# Fitting a minibinder to a charged helical surface

A protein surface that mixes acidic, basic and nonpolar side chains poses a problem of placement. A binder must pair charges and fill spaces without stranding polar groups away from water. Here the surface belongs to a DUF29 domain-containing protein from Gloeothece, and the binder has 84 residues.

Target sequence: MQTYDGDFYQWTVEQAQALRQRDLDSLDWDNLIEEIESLGKSDYARVSSKVMRIIQHKLKIDYVAIPECIKHWQHEIKVWQKDIKRQISPSMIRKLLVDLDELFLDAKDLVLDEYDVELPQECPYSLDELVSSEKR

Starting binder: SEELIERLLRLMRRALGGISRRMLEFFEPVKAYYREFLRSGSEAAWNKFMRRLRNFMRGYDLDDIEERIAGFSPDELSEYLRRQ

Predicted starting complex, target first:
């Protein structure tokens, strides 16, 4: 079998075949675990980064409030919320709830880097309103 | 030196409109793979670095850059980043 470092494409083909055959002795456990964990981290980052950007833009709308920018900022939020809806899962919601304070602090830092405004100490938004557009 | 990493971070900061502390924390393993390439000089270490970098970029909606750099050698990536 090809090694992970030697020929990665062939390694994926052979590891997938070993998994189909339940051939446990042929599995490259350490590299398989690393590749699977990397995929999961990437999936979560895709959603959590958009939640952070939504918080950033809600803060700009609510506290920076430049009239000429509001429509643009609202549009960006709607695009990210649409993307999140396709990507989010129940386990991600639970993890986002744990991470929400940190995501807020990151968003706050980005707003304060650009604008001289006063912002709340704690996140004024619920996760529900961040990940979905307002219901009618 | 880690100039390539610094150029990558500048490019990503520009593309995303800023870099959060969380993004920097998630990027630390990618930097570690680049350091392994610097120590070994091996093609295998470069290929692992590039796989991790590209996966990181897909997680942060940097797909256009990720696709552009796919298959780049160390010299090709360095030149691309220098011109950015």
């Amino acid at each position: 079998m090809q090694t992970y470092d030697g020929d990665f494409y062939q390694w994926t083909v052979e590891q997938a075949q070993a998994l189909r055959q339940r051939d446990l002795d042929s599995l490259d456990w350490d590299n398989l675990i690393e590749e699977i964990e990397s995929l999961g981290k990437s999936d979560y980052a895709r959603v959590s980064s958009k939640v952070m950007r939504i918080i950033q833009h809600k803060l700009k709308i609510d506290y920076v409030a430049i009239p000429e920018c509001i429509k643009h900022w609202q549009h960006e939020i709607k695009v990210w919320q649409k993307d999140i809806k396709r990507q989010i899962s129940p386990s991600m919601i639970r993890k986002l709830l744990v991470d929400l304070d940190e995501l807020f602090l990151d968003a706050k830092d980005l707003v304060l880097d650009e604008y001289d405004v006063e912002l709340p100490q704690e996140c004024p938004y619920s996760l529900d309103e961040l990940v979905s557009s307002e219901k009618r | 030196s880690e100039e390539l990493i610094e150029r990558l971070l500048r490019l990503m900061r520009r593309a995303l409109g800023g870099i959060s502390r969380r993004m920097l924390e998630f990027f630390e393993p990618v930097k570690a793979y680049y350091r392994e390439f610097l120590r070994s000089g091996s093609e295998a270490a470069w290929n692992k670095f590039m796989r991790r970098l590209r996966n990181f970029m897909r997680g942060y909606d940097l797909d256009d850059i990720e696709e552009r750099i796919a298959g780049f050698s160390p010299d090709e990536l360095s030149e691309y980043l220098r011109r950015q």

All structures and binding effects described here are computed, not measured. Each variant is compared with the parent, the best design up to that point. Replacements are always in the binder.

## p.Gly18Tyr, p.Arg58Gln and p.Asp61Tyr

The backbones of loop residue Gly18 and helix 3 residue Arg58 hydrogen-bond to target Arg53 and Arg46, respectively. Asp61, in another loop, forms a salt bridge with target Lys50.

Here the replacements lower predicted binding sharply. No reliable complex emerges, so the cause is uncertain. Crowding at position 18 and removal of the Asp61 charge are both plausible.

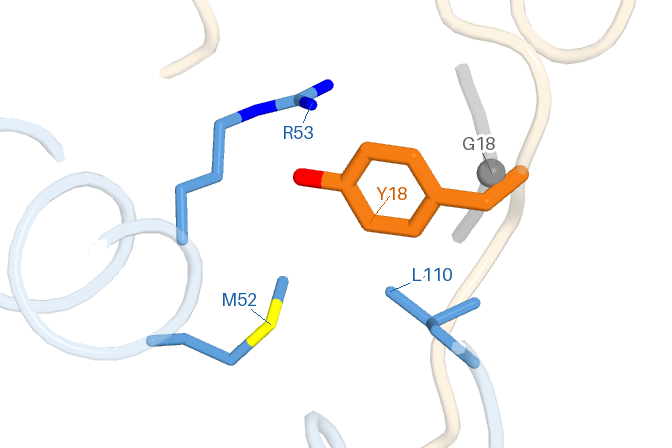
Position 18 in p.Gly18Tyr, with the old residue gray, the new side chain orange, and target Met52, Arg53 and Leu110 blue. Throughout, dashed lines are the polar contacts of just the one model drawn; the text goes by what most predictions agree on, which may be fewer bonds.

## p.Gly17Ala, p.Tyr60Trp and p.Asp61Glu

Loop residue Gly17 grazes target Arg53. Tyr60, in helix 3, rests on target Ala45 and Ser49, while Asp61 pairs with Lys50.

The binding outlook is likely negative, and the variant is set aside. Its placement is uncertain. Each replacement adds bulk, which may be hard to accommodate.

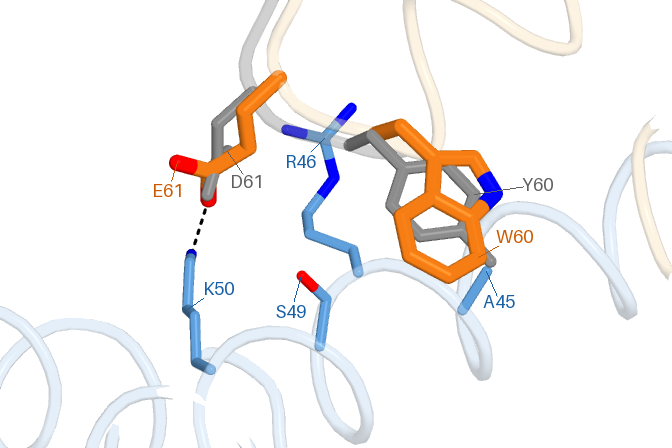
The p.Asp61Glu and p.Tyr60Trp replacements near target Ala45, Arg46, Ser49 and Lys50.

## p.Arg51Phe and p.Arg52Ala

In helix 3, Arg51 lies against target Tyr4 and Phe8. Arg52 hydrogen-bonds to Tyr4 and forms salt bridges with target Glu34 and Glu35.

The expectation is that this pair greatly weakens binding. No dependable binding arrangement is found. Alanine cannot pair with the glutamates, a likely cost, although phenylalanine may contribute too.

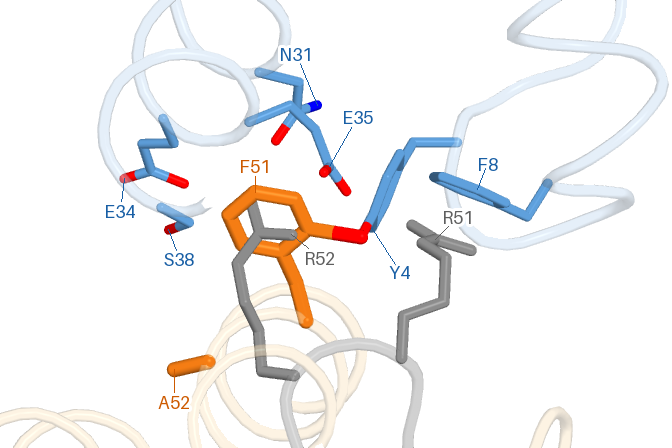
The p.Arg51Phe and p.Arg52Ala replacements near target Tyr4, Phe8, Glu34 and Glu35.

## p.Pro29Asp and p.Gly59Val

Pro29, in helix 2, has no consistent target contact. Gly59, in helix 3, hydrogen-bonds through its backbone to target Ser42 and Arg46.

In predicted binding, the variant is greatly improved, and it becomes the parent. Asp29 forms a salt bridge with target Lys41, while Val59 packs against Ser42, Ala45 and Arg46. Valine probably fills space that glycine leaves empty. Removing proline and glycine may also steady the helices, so neither replacement takes sole credit.

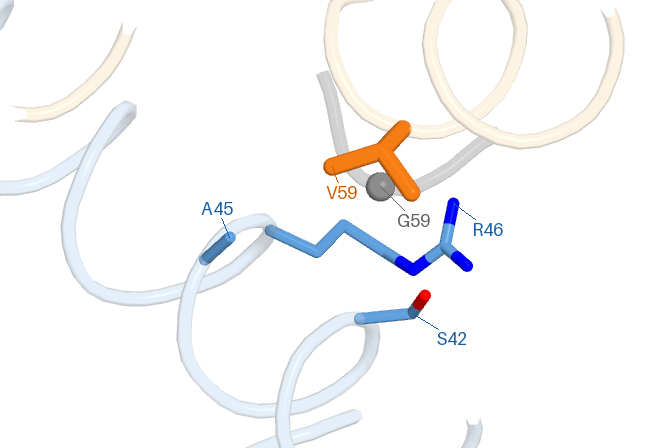
The p.Gly59Val replacement beside target Ser42, Ala45 and Arg46.

## p.Gly17Glu, p.Ser20Lys and p.Arg22Asp

Gly17 has no lasting contact in this parent, and loop residue Ser20 touches target Asp106. Arg22, in helix 2, forms salt bridges with target Asp99 and Glu102.

Introducing these replacements is predicted to lower binding severely. The variant has no trustworthy docked structure. Aspartate would bring negative charge to an acidic patch, making repulsion one possible explanation.

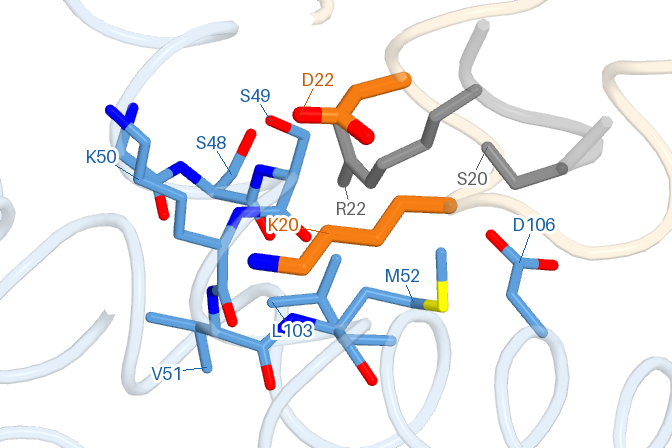
The p.Arg22Asp and p.Ser20Lys replacements, laid onto the parent's pose near target Met52, Leu103 and Asp106.

## p.Glu25Tyr and p.Phe26His

In helix 2, Glu25 sits near the like-charged target Glu102, and Phe26 packs against target Lys41 and Ala45.

Here the pair keeps predicted binding about steady, and the parent stays. Tyr25 makes no regular contact, and His26 only brushes Lys41 and Ala45. Relief of repulsion may offset weaker packing, or both effects may be small.

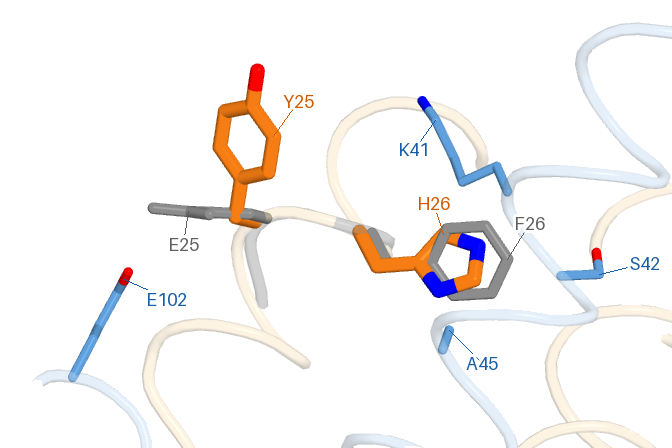
The p.Phe26His and p.Glu25Tyr replacements near target Lys41, Ser42, Ala45 and Glu102.

## p.Arg22Gln and p.Glu25Asp

Arg22 pairs with target Asp99 and Glu102, with Glu25 close to the latter.

The binding outlook is likely neutral, so neither replacement is kept. Gln22 hydrogen-bonds to target Ser48 and makes a backbone hydrogen bond with Asp106, while Asp25 remains near Glu102. The new hydrogen bonds may compensate for the lost salt bridges.

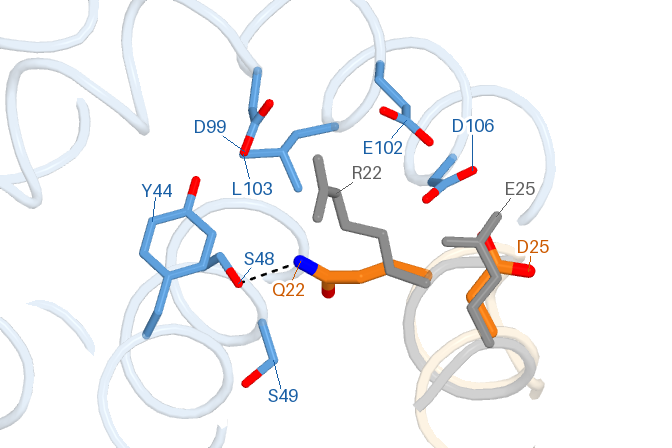
The p.Arg22Gln and p.Glu25Asp replacements near target Ser48, Asp99, Glu102 and Asp106.

## p.Gly17Pro, p.Arg51Asn and p.Arg52Lys

Gly17 lacks a regular partner, and Arg51 rests on target Phe8. Arg52 pairs with target Glu34 and Glu35 and hydrogen-bonds to Ser38.

The expectation is that binding is essentially unchanged, and the parent is retained. Pro17 packs on target Arg53 and His57, with backbone hydrogen bonds to Arg53 and Gln56. Asn51 loses contact, but Lys52 keeps the Glu35 salt bridge. Preserving that positive charge may be what makes the combination tolerable.

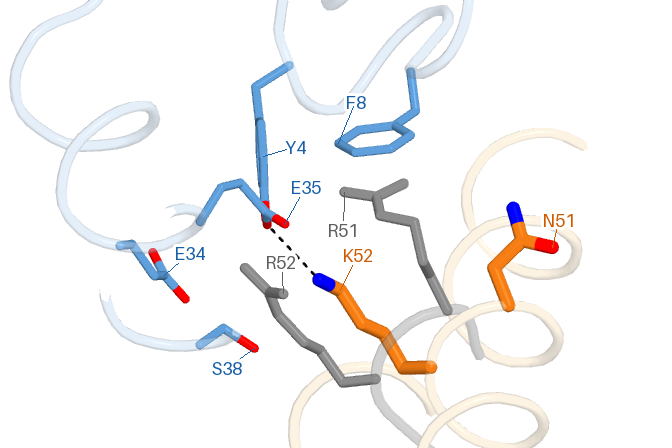
The p.Arg52Lys and p.Arg51Asn replacements near target Phe8, Glu34, Glu35 and Ser38.

## p.Gly18Glu, p.Arg22His and p.Glu25Ala

The Gly18 backbone hydrogen-bonds to target Arg53, while Arg22 and Glu25 face the acidic patch around target Glu102.

In predicted binding, the variant is badly impaired. Yet Glu18 contacts target Arg53, Gln56 and Leu110, and His22 contacts Glu102, Leu103 and Asp106. Ala25 has no partner. Binder Leu16 and Ser20 lose their contacts, suggesting that a side chain at position 18 displaces the loop. New contacts need not mean a better fit.

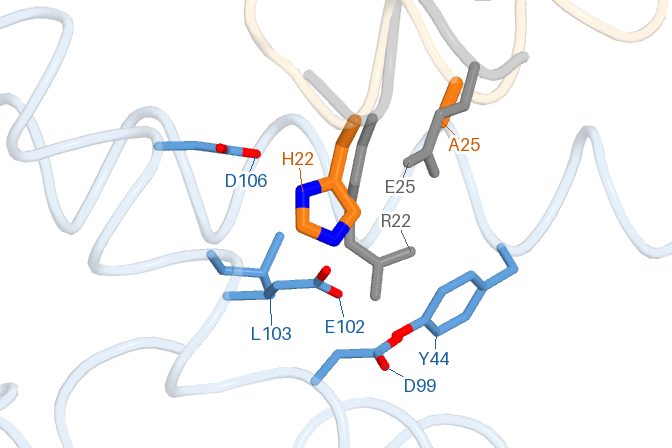
The p.Arg22His and p.Glu25Ala replacements near target Asp99, Glu102, Leu103 and Asp106.

## p.Arg52Gln, p.Val59Ser and p.Tyr60Trp

Arg52 pairs with target Glu34 and Glu35. Val59 packs on target Ser42, Ala45 and Arg46, and Tyr60 on Ser49.

Introducing these replacements is expected to lower binding drastically. No convincing complex is obtained. Lost charge at 52, lost nonpolar packing at 59 and added bulk at 60 could each be responsible.

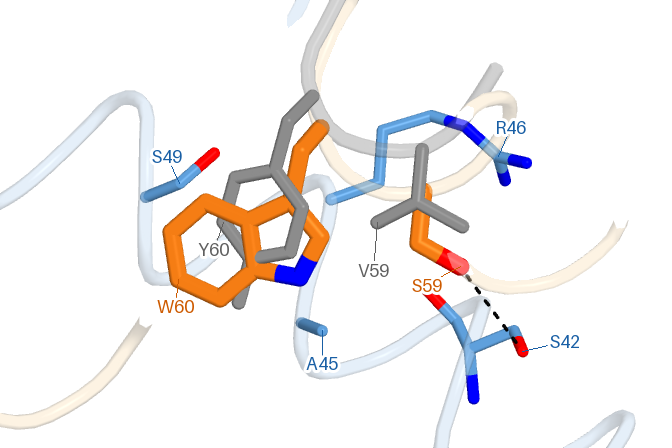
The p.Val59Ser and p.Tyr60Trp replacements near target Ser42, Ala45, Arg46 and Ser49.

## p.Asp29Arg and p.Tyr33Arg

In helix 2, Asp29 pairs with target Lys41, and Tyr33 hydrogen-bonds to target Glu34.

Here the pair lowers predicted binding, and it is not kept. Both arginines form salt bridges with Glu34, but Arg29 also approaches the positive Lys41. That repulsion, or too many basic side chains gathered around Glu34, may outweigh the new pairings.

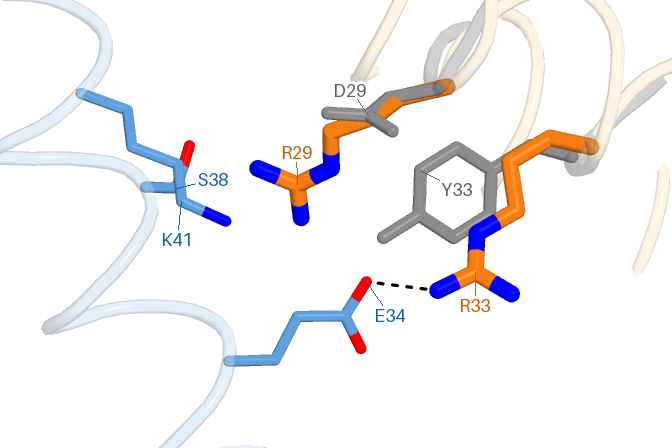
The p.Asp29Arg and p.Tyr33Arg replacements near target Glu34, Ser38 and Lys41.

## p.Leu16Ser and p.Tyr33Arg

Loop residue Leu16 hydrogen-bonds through its backbone to target Arg53, and Tyr33 through its side chain to target Glu34.

The binding outlook is likely positive, and this variant becomes the parent. Ser16 keeps the backbone bond, while Arg33 has no stable partner. Binder Asp61 regains its salt bridge to target Lys50, but Asp29 leaves Lys41 and lies near Glu34. These contacts do not clearly explain the gain. Since p.Tyr33Arg appears in both this variant and the previous one, its companion evidently matters.

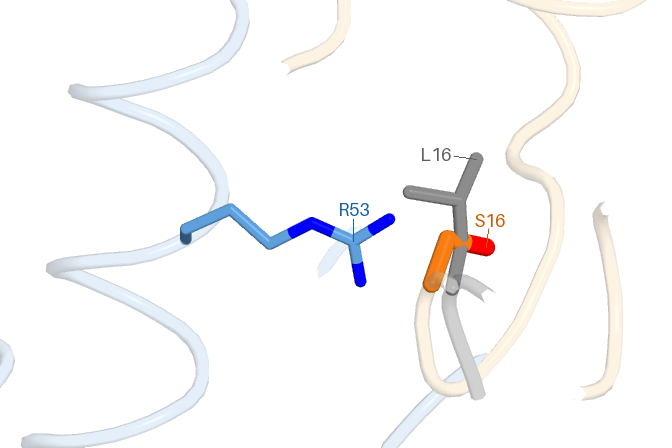
The p.Leu16Ser replacement beside target Arg53.

## p.Phe26Trp and p.Arg51His

Phe26 rests on target Lys41, and Arg51 on target Phe8.

The expectation is that these replacements weaken binding substantially. Trp26 spreads over Lys41, Ser42 and Ala45, and His51 still touches Phe8. However, the salt bridges from binder Lys48 to target Glu34 and from Arg52 to Glu35 disappear. The larger ring at 26 may push the helices out of position.

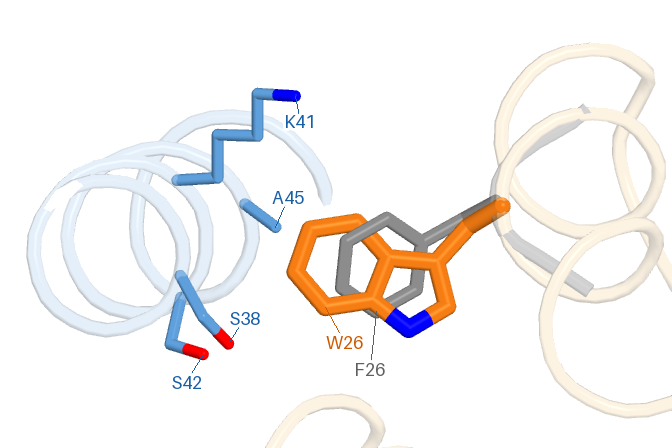
The p.Phe26Trp replacement near target Ser38, Lys41, Ser42 and Ala45.

## p.Phe26Asp and p.Val59Ala

Phe26 lies against target Lys41, while Val59 covers target Ser42, Ala45 and Arg46.

In computed binding, the variant is heavily impaired. Asp26 scarcely reaches Ala45, Ala59 touches only Ser42, and binder Asn55 loses its hydrogen bond to Ser42. Both replacements remove nonpolar surface, probably leaving the center of the interface underfilled.

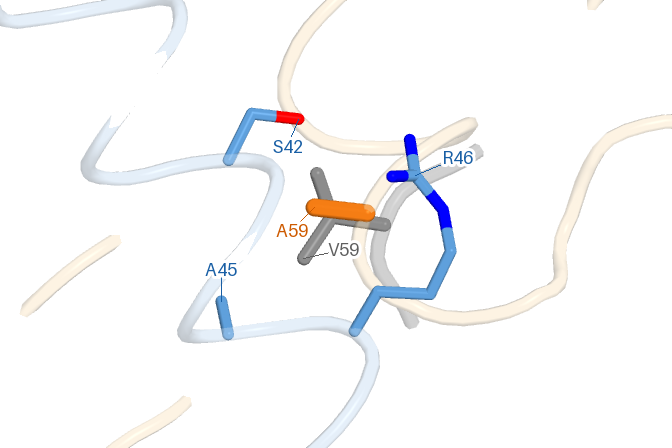
The p.Val59Ala replacement beside target Ser42, Ala45 and Arg46.

## p.Ser20Glu, p.Arg22Phe and p.Arg52Ala

Ser20 touches target Asp106. Arg22 pairs with target Asp99 and Glu102, and Arg52 with Glu34 and Glu35.

Introducing these replacements is predicted to lower binding steeply. Glu20 packs on target Met52 but brings its charge close to Asp106. Phe22 lies against Asp99, Glu102 and Leu103, and Ala52 loses contact. Both acidic patches lose an arginine partner, which packing apparently cannot make up for.

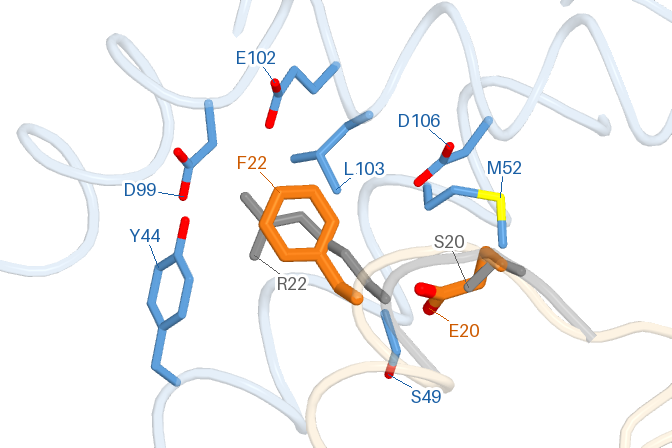
The p.Arg22Phe and p.Ser20Glu replacements near target Met52, Asp99, Glu102, Leu103 and Asp106.

## p.Lys48Phe, p.Tyr60Phe and p.Glu66Trp

Lys48, in helix 3, packs on target Tyr4 and pairs with Glu34. Tyr60 touches target Ser49, while Glu66, in helix 4, has no persistent contact.

Here the replacements raise predicted binding, and all are kept. Phe48 packs on target Tyr4 and Asp5, and Phe60 on Ala45 and Ser49. Trp66 stays clear of the target. The Gly17 backbone gains hydrogen bonds to target Arg53 and Gln56. Better aromatic packing may explain the gain, though no replacement is tested alone.

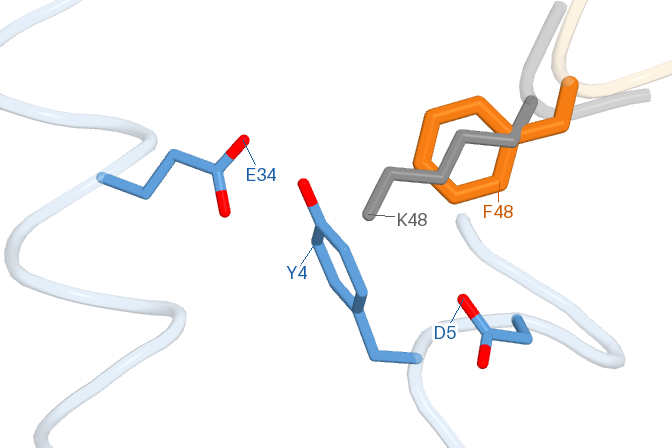
The p.Lys48Phe replacement near target Tyr4, Asp5 and Glu34.

## The resulting design

The best design carries p.Leu16Ser, p.Pro29Asp, p.Tyr33Arg, p.Lys48Phe, p.Gly59Val, p.Tyr60Phe and p.Glu66Trp. Its predicted binding far exceeds that of the start, and its interface is modelled with confidence.

Final binder: SEELIERLLRLMRRASGGISRRMLEFFEDVKARYREFLRSGSEAAWNFFMRRLRNFMRVFDLDDIWERIAGFSPDELSEYLRRQ

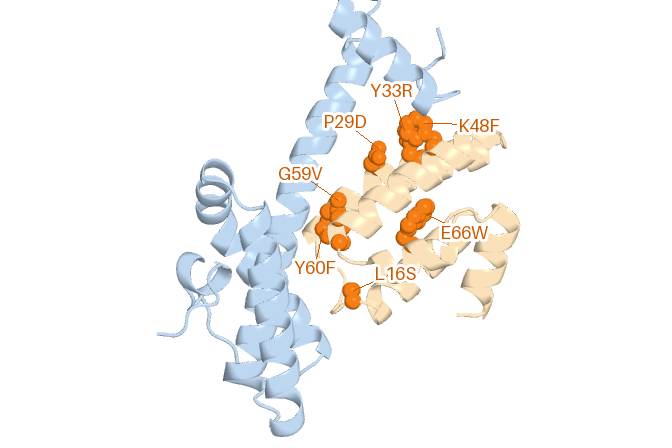
The whole complex, with the target pale blue, the binder pale orange and the side chains that differ from the start as orange spheres.

## What this target wants from a binder

Because the replacements come in groups, preferences at single positions are inferences. At the center, the predictions favor nonpolar side chains of the right size: valine at binder position 59 and phenylalanine at 26 and 60, against the target helix bearing Ser42, Ala45, Arg46 and Ser49. Histidine is tolerated at 26. Phenylalanine at 48 appears to suit target Tyr4.

Around this center, they favor complementary charges. Binder position 52 calls for arginine or lysine facing target Glu34 and Glu35. Binder Arg21 pairs with target Asp106 and Asp109, Arg22 with Asp99 and Glu102, and Asp61 with Lys50, although hydrogen-bonding glutamine can stand in at 22. The binder loop beside target Arg53 works largely through its backbone and fares best with Gly18 and Ser20 retained.

The predictions discourage tryptophan at 26 or 60, shrinking Val59, removing the charge at 52, enlarging Gly18, and placing acids at 20 or 22 against the target's own acidic residues.